Designing a minibinder for a bacterial PqqD family protein

Target sequence: MLSSKEAAPMYGSLSLSTRLQIPEGVVHRDLEGELVLLNLDTGIYFGLDPVGTRIWHLLETGRTLSQVVSMLLEEYDVTEAQGRQDLERFIGQMLEKGLIAIANETVS

Starting binder: EEEEEEEEKAGGKKRYRPASIQELSPKEFLQKLLKKRGGITEEEFEEALKKMEEAEKDEDEDDIRSYRKSNFEYMFDVIEEKAKRKAAAQ

Computed backbone of the complex, before any changes:
């Protein structure tokens, strides 16, 4: 951790320091570069497009939201502002659908 | 003169689209598996769809979680086994 100063800036409702985890009740398999997810508790299947699949894998490996944004800027033709906004929306959707969870919430 | 069409392949960086998530019905899920190279046959599709629909009607939550997981993993195991056979035949 390069900085241990208090909270990072908030991204809408999420901090860059927020940790996310994959719930045990979610199973997944990769189908030709697009992830298929199943929430075992609801029985609802979900498909992620290639960008969403990339984001999910980055989160699975423990990348922070800041790191995810940086990697999107390197791989895709997108501005930082747009990438951050889209990431926040996507994470919110994933949280709402029970496909990821906040591991250890820190409020600043 | 006018509208530019979106181009799919960009030289340096990939074309950006906002990440999206799509809720899939069991039928839509199985259709993705049917379209995959070395995927399930139409007969396997119909059998899997029937089993998934019957499981959703008959089981309580604890049993249904197990059935959902097993069905999901089975379908991908089938695809993987077919891919192995196809590769070995080449």
């Amino acid at each position: 951790m390069l900085s241990s100063k208090e909270a990072a800036p908030m991204y809408g409702s999420l901090s860059l320091s927020t940790r996310l985890q994959i719930p045990e009740g979610v199973v997944h398999r990769d189908l030709e570069g697009e992830l298929v997810l199943l929430n075992l508790d609801t029985g609802i299947y979900f498909g992620l497009d290639p960008v969403g699949t990339r984001i999910w894998h980055l989160l699975e490996t423990g990348r922070t939201l800041s790191q995810v944004v940086s990697m999107l800027l390197e791989e895709y033709d997108v501005t930082e502002a747009q990438g951050r906004q889209d990431l926040e929306r996507f994470i919110g959707q994933m949280l709402e659908k029970g496909l990821i969870a906040i591991a250890n919430e820190t409020v600043s | 003169e006018e509208e530019e069409e979106e181009e799919e392949k960009a030289g340096g960086k990939k074309r950006y689209r906002p990440a999206s998530i799509q809720e899939l019905s069991p039928k839509e899920f199985l259709q993705k598996l049917l379209k995959k190279r070395g995927g399930i046959t139409e007969e396997e599709f119909e059998e899997a769809l029937k089993k998934m629909e019957e499981a959703e009607k008959d089981e309580d939550e604890d049993d249904i979680r197990s059935y959902r997981k097993s069905n999901f993993e089975y379908m991908f195991d089938v695809i993987e086994e077919k891919a192995k056979r196809k590769a070995a035949a080449q």

Every structure here is a prediction, and every verdict on binding was computed from those structures rather than measured.

1. The first variant put threonine in place of the binder's Gln22 and asparagine in place of Phe72. By the model, it was less likely to bind than the starting design, which remained the current lead. Position 22 kept its backbone hydrogen bond to target Gly47. On the binder's third helix, Phe72 had covered target Val27, His28, Arg29, Val36, Leu38 and Tyr45, whereas asparagine reached only the last two. It added a hydrogen bond to Tyr45, probably a poor exchange for a ring buried against a largely greasy surface.

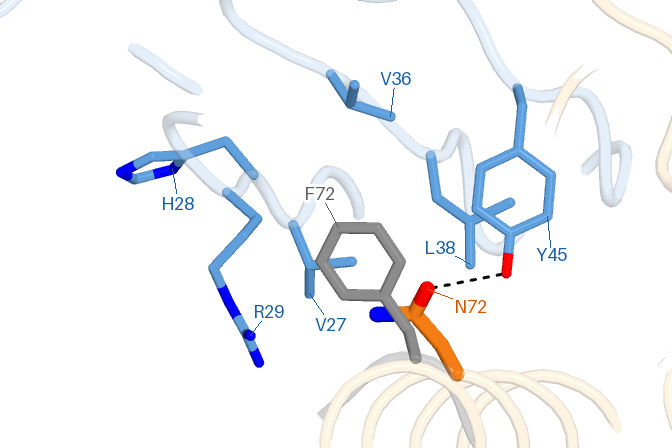
Asparagine in place of binder Phe72 near target Val27, Val36, Leu38 and Tyr45, with the old side chain gray, the new one orange and target residues blue. Dashes in these pictures mark polar contacts in a single prediction; a bond that most other predictions lack is treated as absent in the text.

2. Tyrosine in place of Glu23, glutamine in place of Arg65 and asparagine in place of Phe76 were together computed to be unfavorable, and were dropped. Tyr23, on the binder's strand, kept target Ile44 and Phe46 and also reached Lys97. On the third helix, Gln65 traded a salt bridge to target Asp41 for a hydrogen bond, and Asn76 lost target Leu31. Either loss could have contributed.

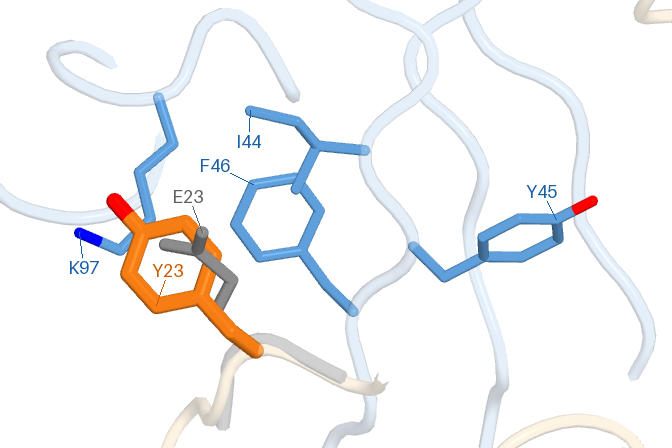
Tyrosine in place of binder Glu23, beside target Ile44, Phe46 and Lys97.

3. With leucine in place of both Tyr16 and Ala19, and lysine in place of Leu24, the model rated the binder less likely to bind, so the lead stood. In the loop before the strand, Leu16 gained target Val51 and Leu72 but gave up Val78 and the hydrogen bond to Asp86, while Leu19 added Ile55. Lys24 kept its backbone bond to target Tyr45 but no longer rested against that ring or Phe46, surfaces that probably suit a nonpolar neighbor better.

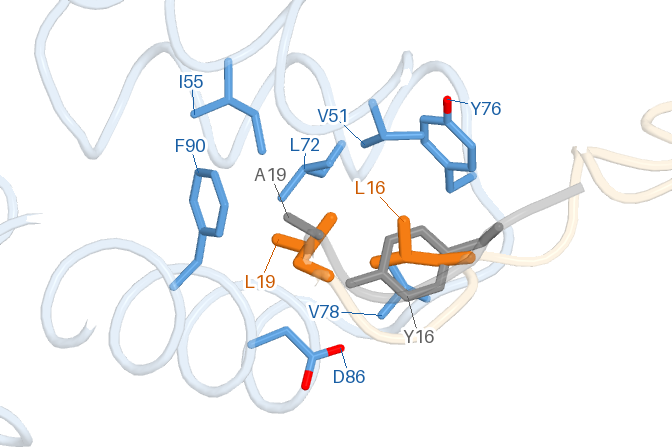
Leucines in place of binder Tyr16 and Ala19, among target Val51, Ile55, Tyr76 and Phe90.

4. Proline in place of Ala19, with lysine in place of Arg65, was computed to be favorable and became the current lead. Alanine had touched target Val51 and Phe90. Proline also reached Ile55 and Asp86, and its backbone accepted a hydrogen bond from Arg89. Its ring may have filled this hydrophobic spot while stiffening the loop. Lys65 lost target Leu40 but preserved the salt bridge to Asp41.

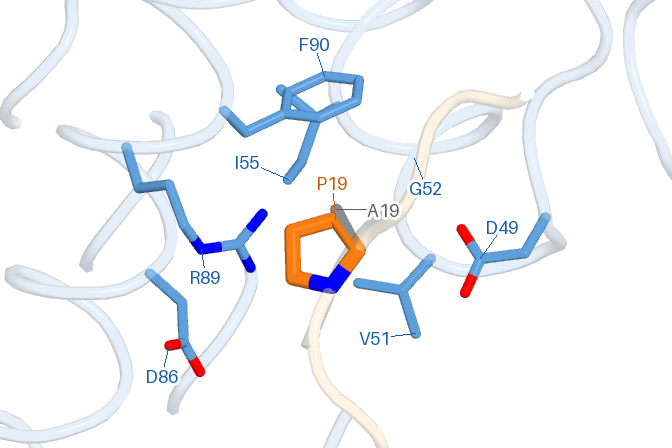
Proline in place of binder Ala19, near target Val51, Ile55, Arg89 and Phe90.

5. Next came serine in place of Glu2 and arginine in place of both Lys14 and Lys36. This variant was more likely to bind, by the model, and all three substitutions were carried forward. Position 2 had no lasting hold on the target, and Arg14 repeated lysine's backbone bonds to target Glu75 and Asp77. The visible gain was a salt bridge from Arg36, just past the first helix, to target Glu32, a plausible but unisolated cause.

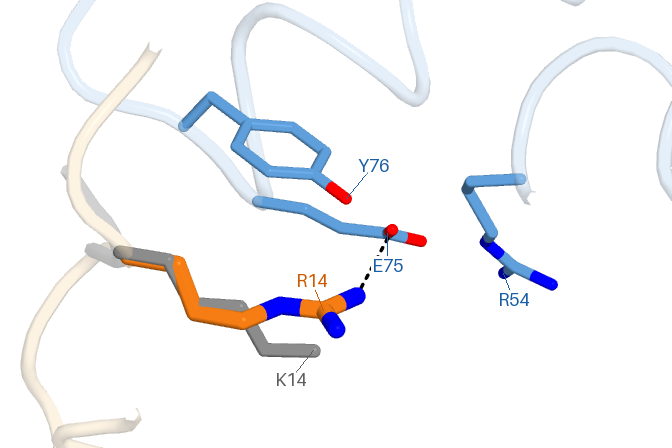
Arginine in place of binder Lys14, beside target Glu75 and Tyr76.

6. A variant with isoleucine in place of Glu5, aspartate in place of Tyr16, asparagine in place of Glu23 and leucine in place of Arg68 was computed to be unfavorable and set aside. Position 5 stayed clear of the target. Asp16 lost target Val78 and Asp86, and Asn23 exchanged Ile44 for a hydrogen bond to Lys97. On the third helix, Arg68 had donated hydrogen bonds to the backbone of target Leu40 and Asp41, which a leucine side chain cannot do.

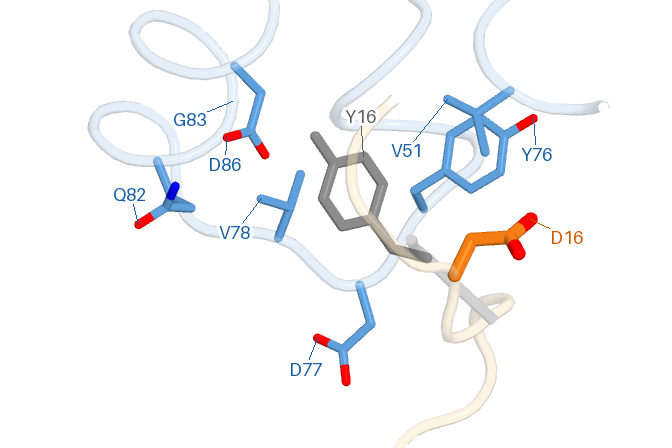
Aspartate in place of binder Tyr16, near target Val51, Tyr76, Val78 and Asp86.

7. The model found the binder less likely to bind with arginine in place of Lys13, lysine in place of Arg15, and tyrosine in place of both Glu23 and Arg36. The lead was unchanged. Arg13 added hydrogen bonds to the backbone of target Tyr76 and Val78, and position 15 remained peripheral. However, Tyr23 lost target Phe46, and uncharged Tyr36 gave up the salt bridge to Glu32. Those losses may have outweighed the new bonds.

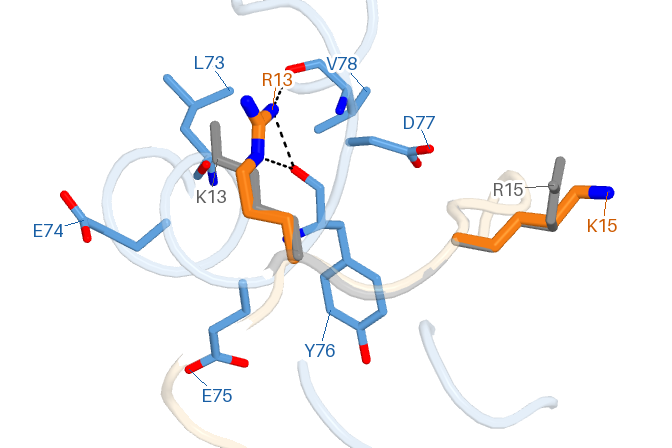
Arginine in place of binder Lys13 and lysine in place of Arg15, along target Leu73 to Val78.

8. Leucine in place of Arg37 and valine in place of Phe76 were computed to be strongly unfavorable, and neither was kept. Position 37 made no regular target contact in either form. Phe76 had spanned target Arg29, Leu31 and Val36, but valine reached only Arg29, as asparagine had earlier. This patch seemed to need a large hydrophobic side chain.

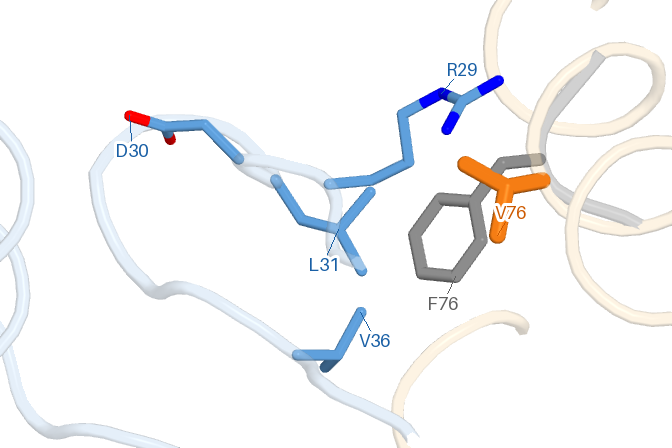
Valine in place of binder Phe76, facing target Arg29, Leu31 and Val36.

9. Methionine in place of Ile21, phenylalanine in place of Lys32 and valine in place of Met75 left the binder about as likely to bind, by the model, and the lead stayed. On the strand, Met21 kept target Phe46 and Gln93 while swapping Leu48 and Lys97 for Phe90 and Met94. Phe32 settled against target Leu31, but binder Leu33 and Phe76 lost that same residue. Position 75 lay outside the interface. Gains and losses apparently balanced.

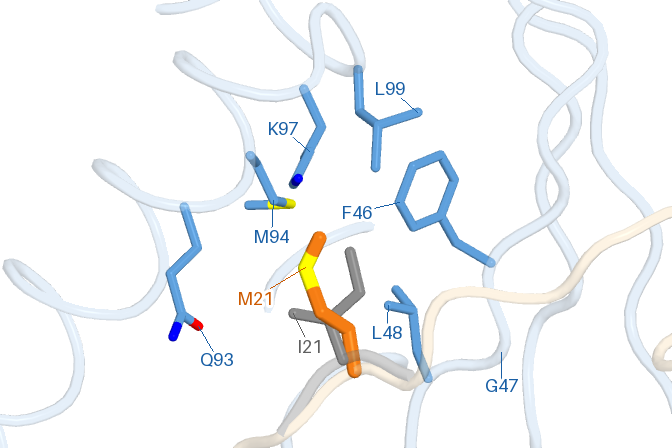
Methionine in place of binder Ile21, among target Phe46, Leu48, Gln93 and Met94.

10. A variant carrying arginine in place of Pro18, threonine in place of Leu24 and alanine in place of Arg68 was far less likely to bind, by the model, and was discarded. Each substitution had a plausible cost. Arg18 brought a positive charge close to target Arg89, Thr24 lost Phe46, and Ala68 could not form arginine's hydrogen bonds to the backbone of Leu40 and Asp41.

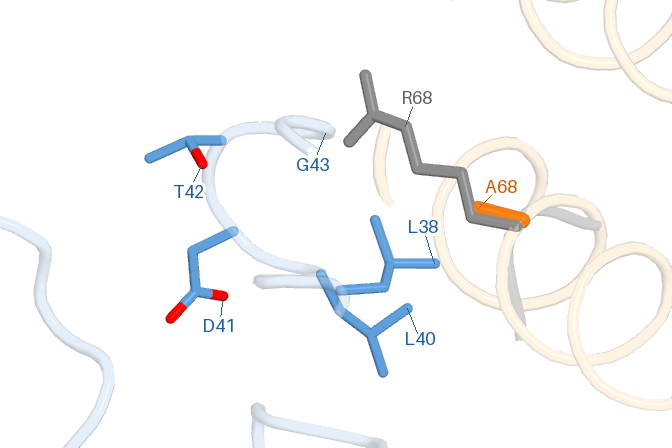
Alanine in place of binder Arg68, opposite target Leu40, Asp41 and Gly43.

11. Valine in place of both Gln22 and Leu33 was computed to be highly unfavorable, leaving the lead as it was. The contacts did not explain this. Val22 kept the backbone bond to target Gly47, and Val33 still touched Leu31. A β-branched residue at 33 may have sat poorly in the binder's first helix.

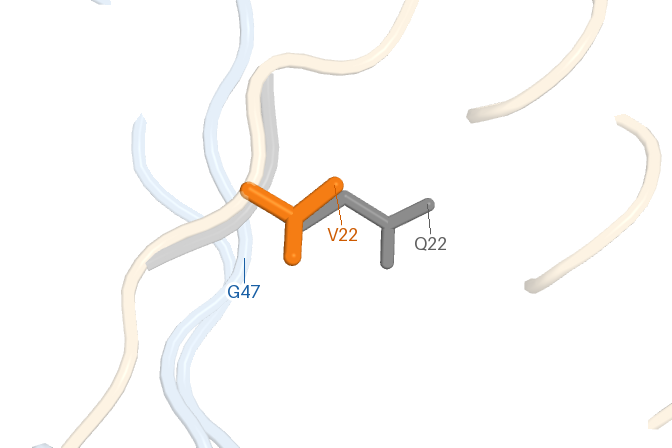
Valine in place of binder Gln22, next to target Gly47.

12. With asparagine in place of Tyr16, phenylalanine in place of Glu23 and histidine in place of Lys65, the variant was much less likely to bind, by the model, and was not kept. Asn16 held only target Val78, losing Tyr76 and Asp86, and Phe23 lost Phe46. His65 made a hydrogen bond to target Asp41 instead of a salt bridge, and binder Asp77 lost its salt bridge to target Arg29. The cost was probably shared.

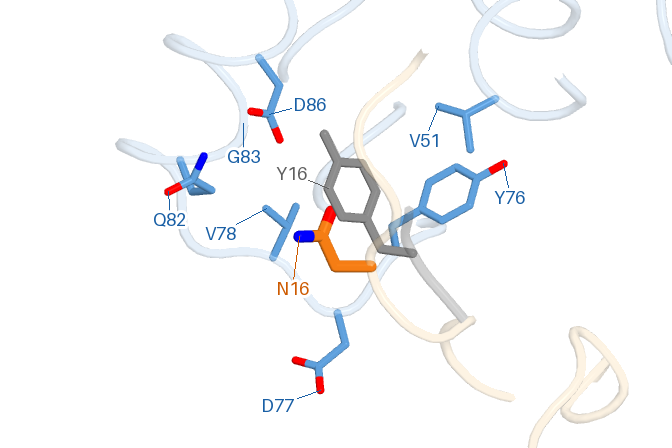
Asparagine in place of binder Tyr16, near target Tyr76, Val78 and Asp86.

13. Threonine in place of Lys9, phenylalanine in place of Tyr16, glutamine in place of Ser20 and leucine in place of Pro26 were computed to be favorable, making this the current lead. Phe16 gave up the hydrogen bond to target Asp86 but still lay against Tyr76, Val78 and Asp86, and added Val51. This suggested that the ring mattered more than the hydroxyl. Thr9 newly touched target Asp77, Gln20 leaned on Asp49, and Leu26 kept proline's contact with Tyr45. Binder Glu23 also gained a salt bridge to target Lys97. No single substitution could be credited.

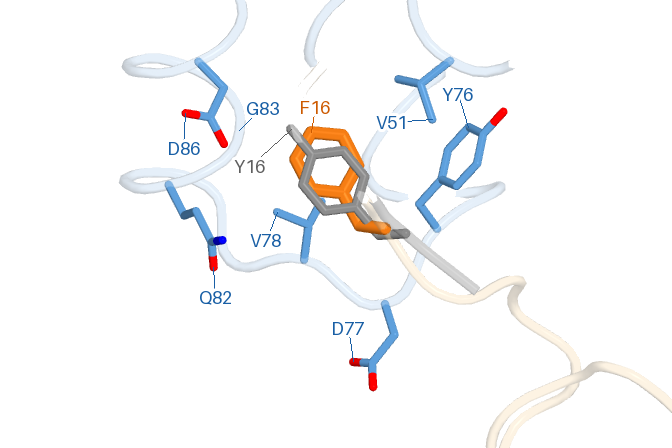
Phenylalanine in place of binder Tyr16, among target Val51, Tyr76, Val78 and Asp86.

14. Methionine in place of Ile21, aspartate in place of Glu73 and phenylalanine in place of Val78 made the binder far less likely to bind, by the model, so the lead held. The contacts gave little reason: Met21 lost target Lys97, Asp73 gained a salt bridge to Arg29, and Phe78 stayed off the target. Since Met21 had appeared in a neutral variant, the other two substitutions may have disturbed the binder's third helix.

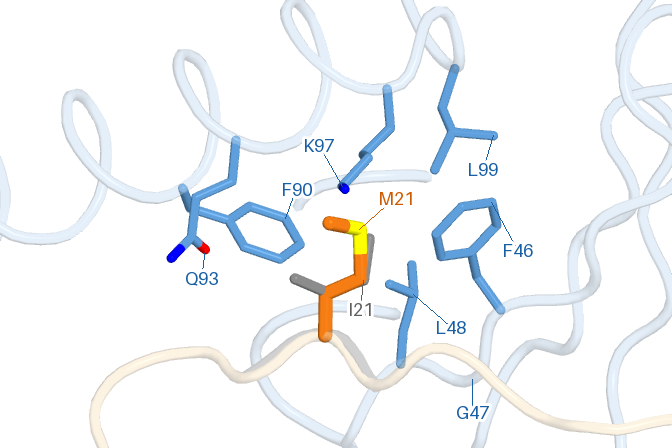
Methionine in place of binder Ile21, near target Phe46, Leu48, Gln93 and Lys97.

15. Valine in place of Gln22 and threonine in place of Ser25 were computed to be roughly neutral and were not adopted. The backbone bond to target Gly47 persisted, and position 25 still only grazed Tyr45. Position 22 thus seemed tolerant of valine, pointing to Val33 as the likelier problem in variant 11, although the lead had changed since then.

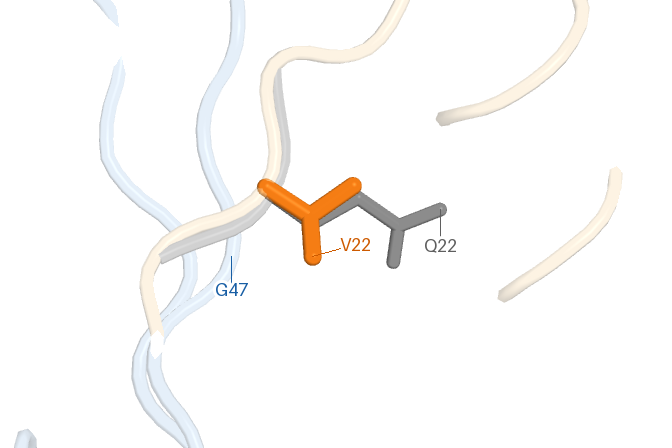
Valine in place of binder Gln22, alongside target Gly47.

16. Serine in place of Pro19, proline in place of Leu24, tyrosine in place of Phe29 and tryptophan in place of Phe72 were computed to be very unfavorable, and the lead remained. Ser19 gained hydrogen bonds to target Asp86 and Arg89 but lost Ile55. Pro24, which has no backbone NH, lost the strand's bond to target Tyr45, and Tyr29 on the first helix lost contact with that same residue. Trp72 kept all of phenylalanine's partners and added target Leu37, so the damage may have lain elsewhere.

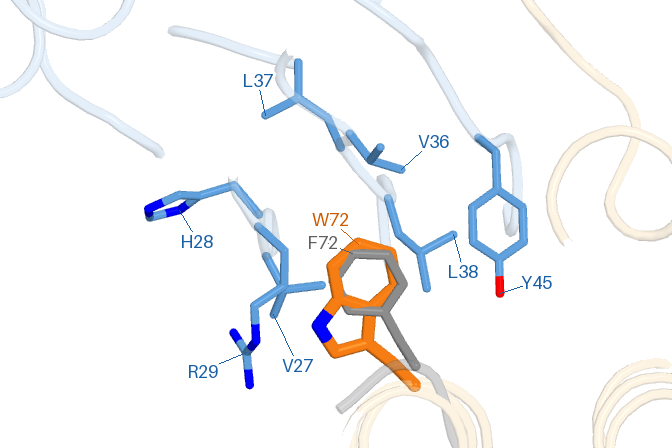
Tryptophan in place of binder Phe72, over target Val27, Val36, Leu37, Leu38 and Tyr45.

17. Histidine in place of Lys32, arginine in place of both Met52 and Glu73, and leucine in place of Phe72 gave a variant that the model judged far less likely to bind, and it was dropped. His32 only brushed the target, and neither arginine engaged it. Leu72, like asparagine before it, reached just target Leu38 and Tyr45, suggesting that hydrophobicity without a broad ring was not enough.

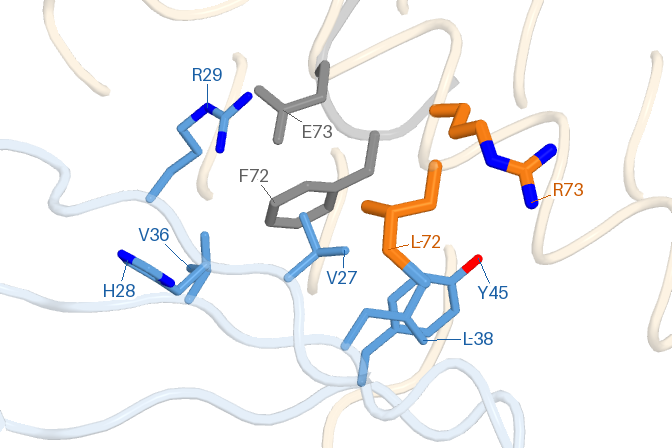
Leucine in place of binder Phe72 and arginine in place of Glu73, near target Arg29, Val36, Leu38 and Tyr45.

The best design was variant 13, which included the substitutions from variants 4 and 5. By the model, it was far more likely to bind than the starting design, and its interface was predicted with confidence.

Final binder: ESEEEEEETAGGKRRFRPPQIQELSLKEFLQKLLKRRGGITEEEFEEALKKMEEAEKDEDEDDIKSYRKSNFEYMFDVIEEKAKRKAAAQ

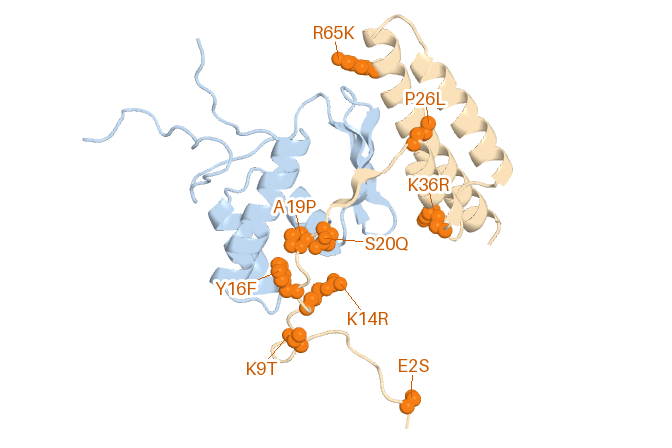
The final complex, with the target pale blue, the binder pale orange and side chains that differ from the start as orange spheres.

The predictions favored a binder whose backbone paired with target Tyr45, Gly47 and Asp49 through positions 24, 22 and 20, and with Glu75 and Asp77 through position 14. Around that framework they favored nonpolar side chains: an aromatic ring at 16 against target Val51, Tyr76 and Val78, proline at 19 against Ile55 and Phe90, a hydrophobic residue at 21 against Phe46, and leucines at 24 and 33 against Tyr45 and Leu31. Phenylalanines at 72 and 76 covered the target's surface around Arg29, Val36 and Leu38.

Charges completed the modelled interface, with binder Glu23 facing target Lys97, Arg36 facing Glu32, Lys65 facing Asp41, and Arg68 bonding to the backbone of Leu40 and Asp41. Because substitutions always came in groups, each preference is an inference. The predictions argued against smaller residues at 16, 33, 72 or 76, against replacing Leu24, against neutralizing those charges, and against placing a positive charge beside target Arg89.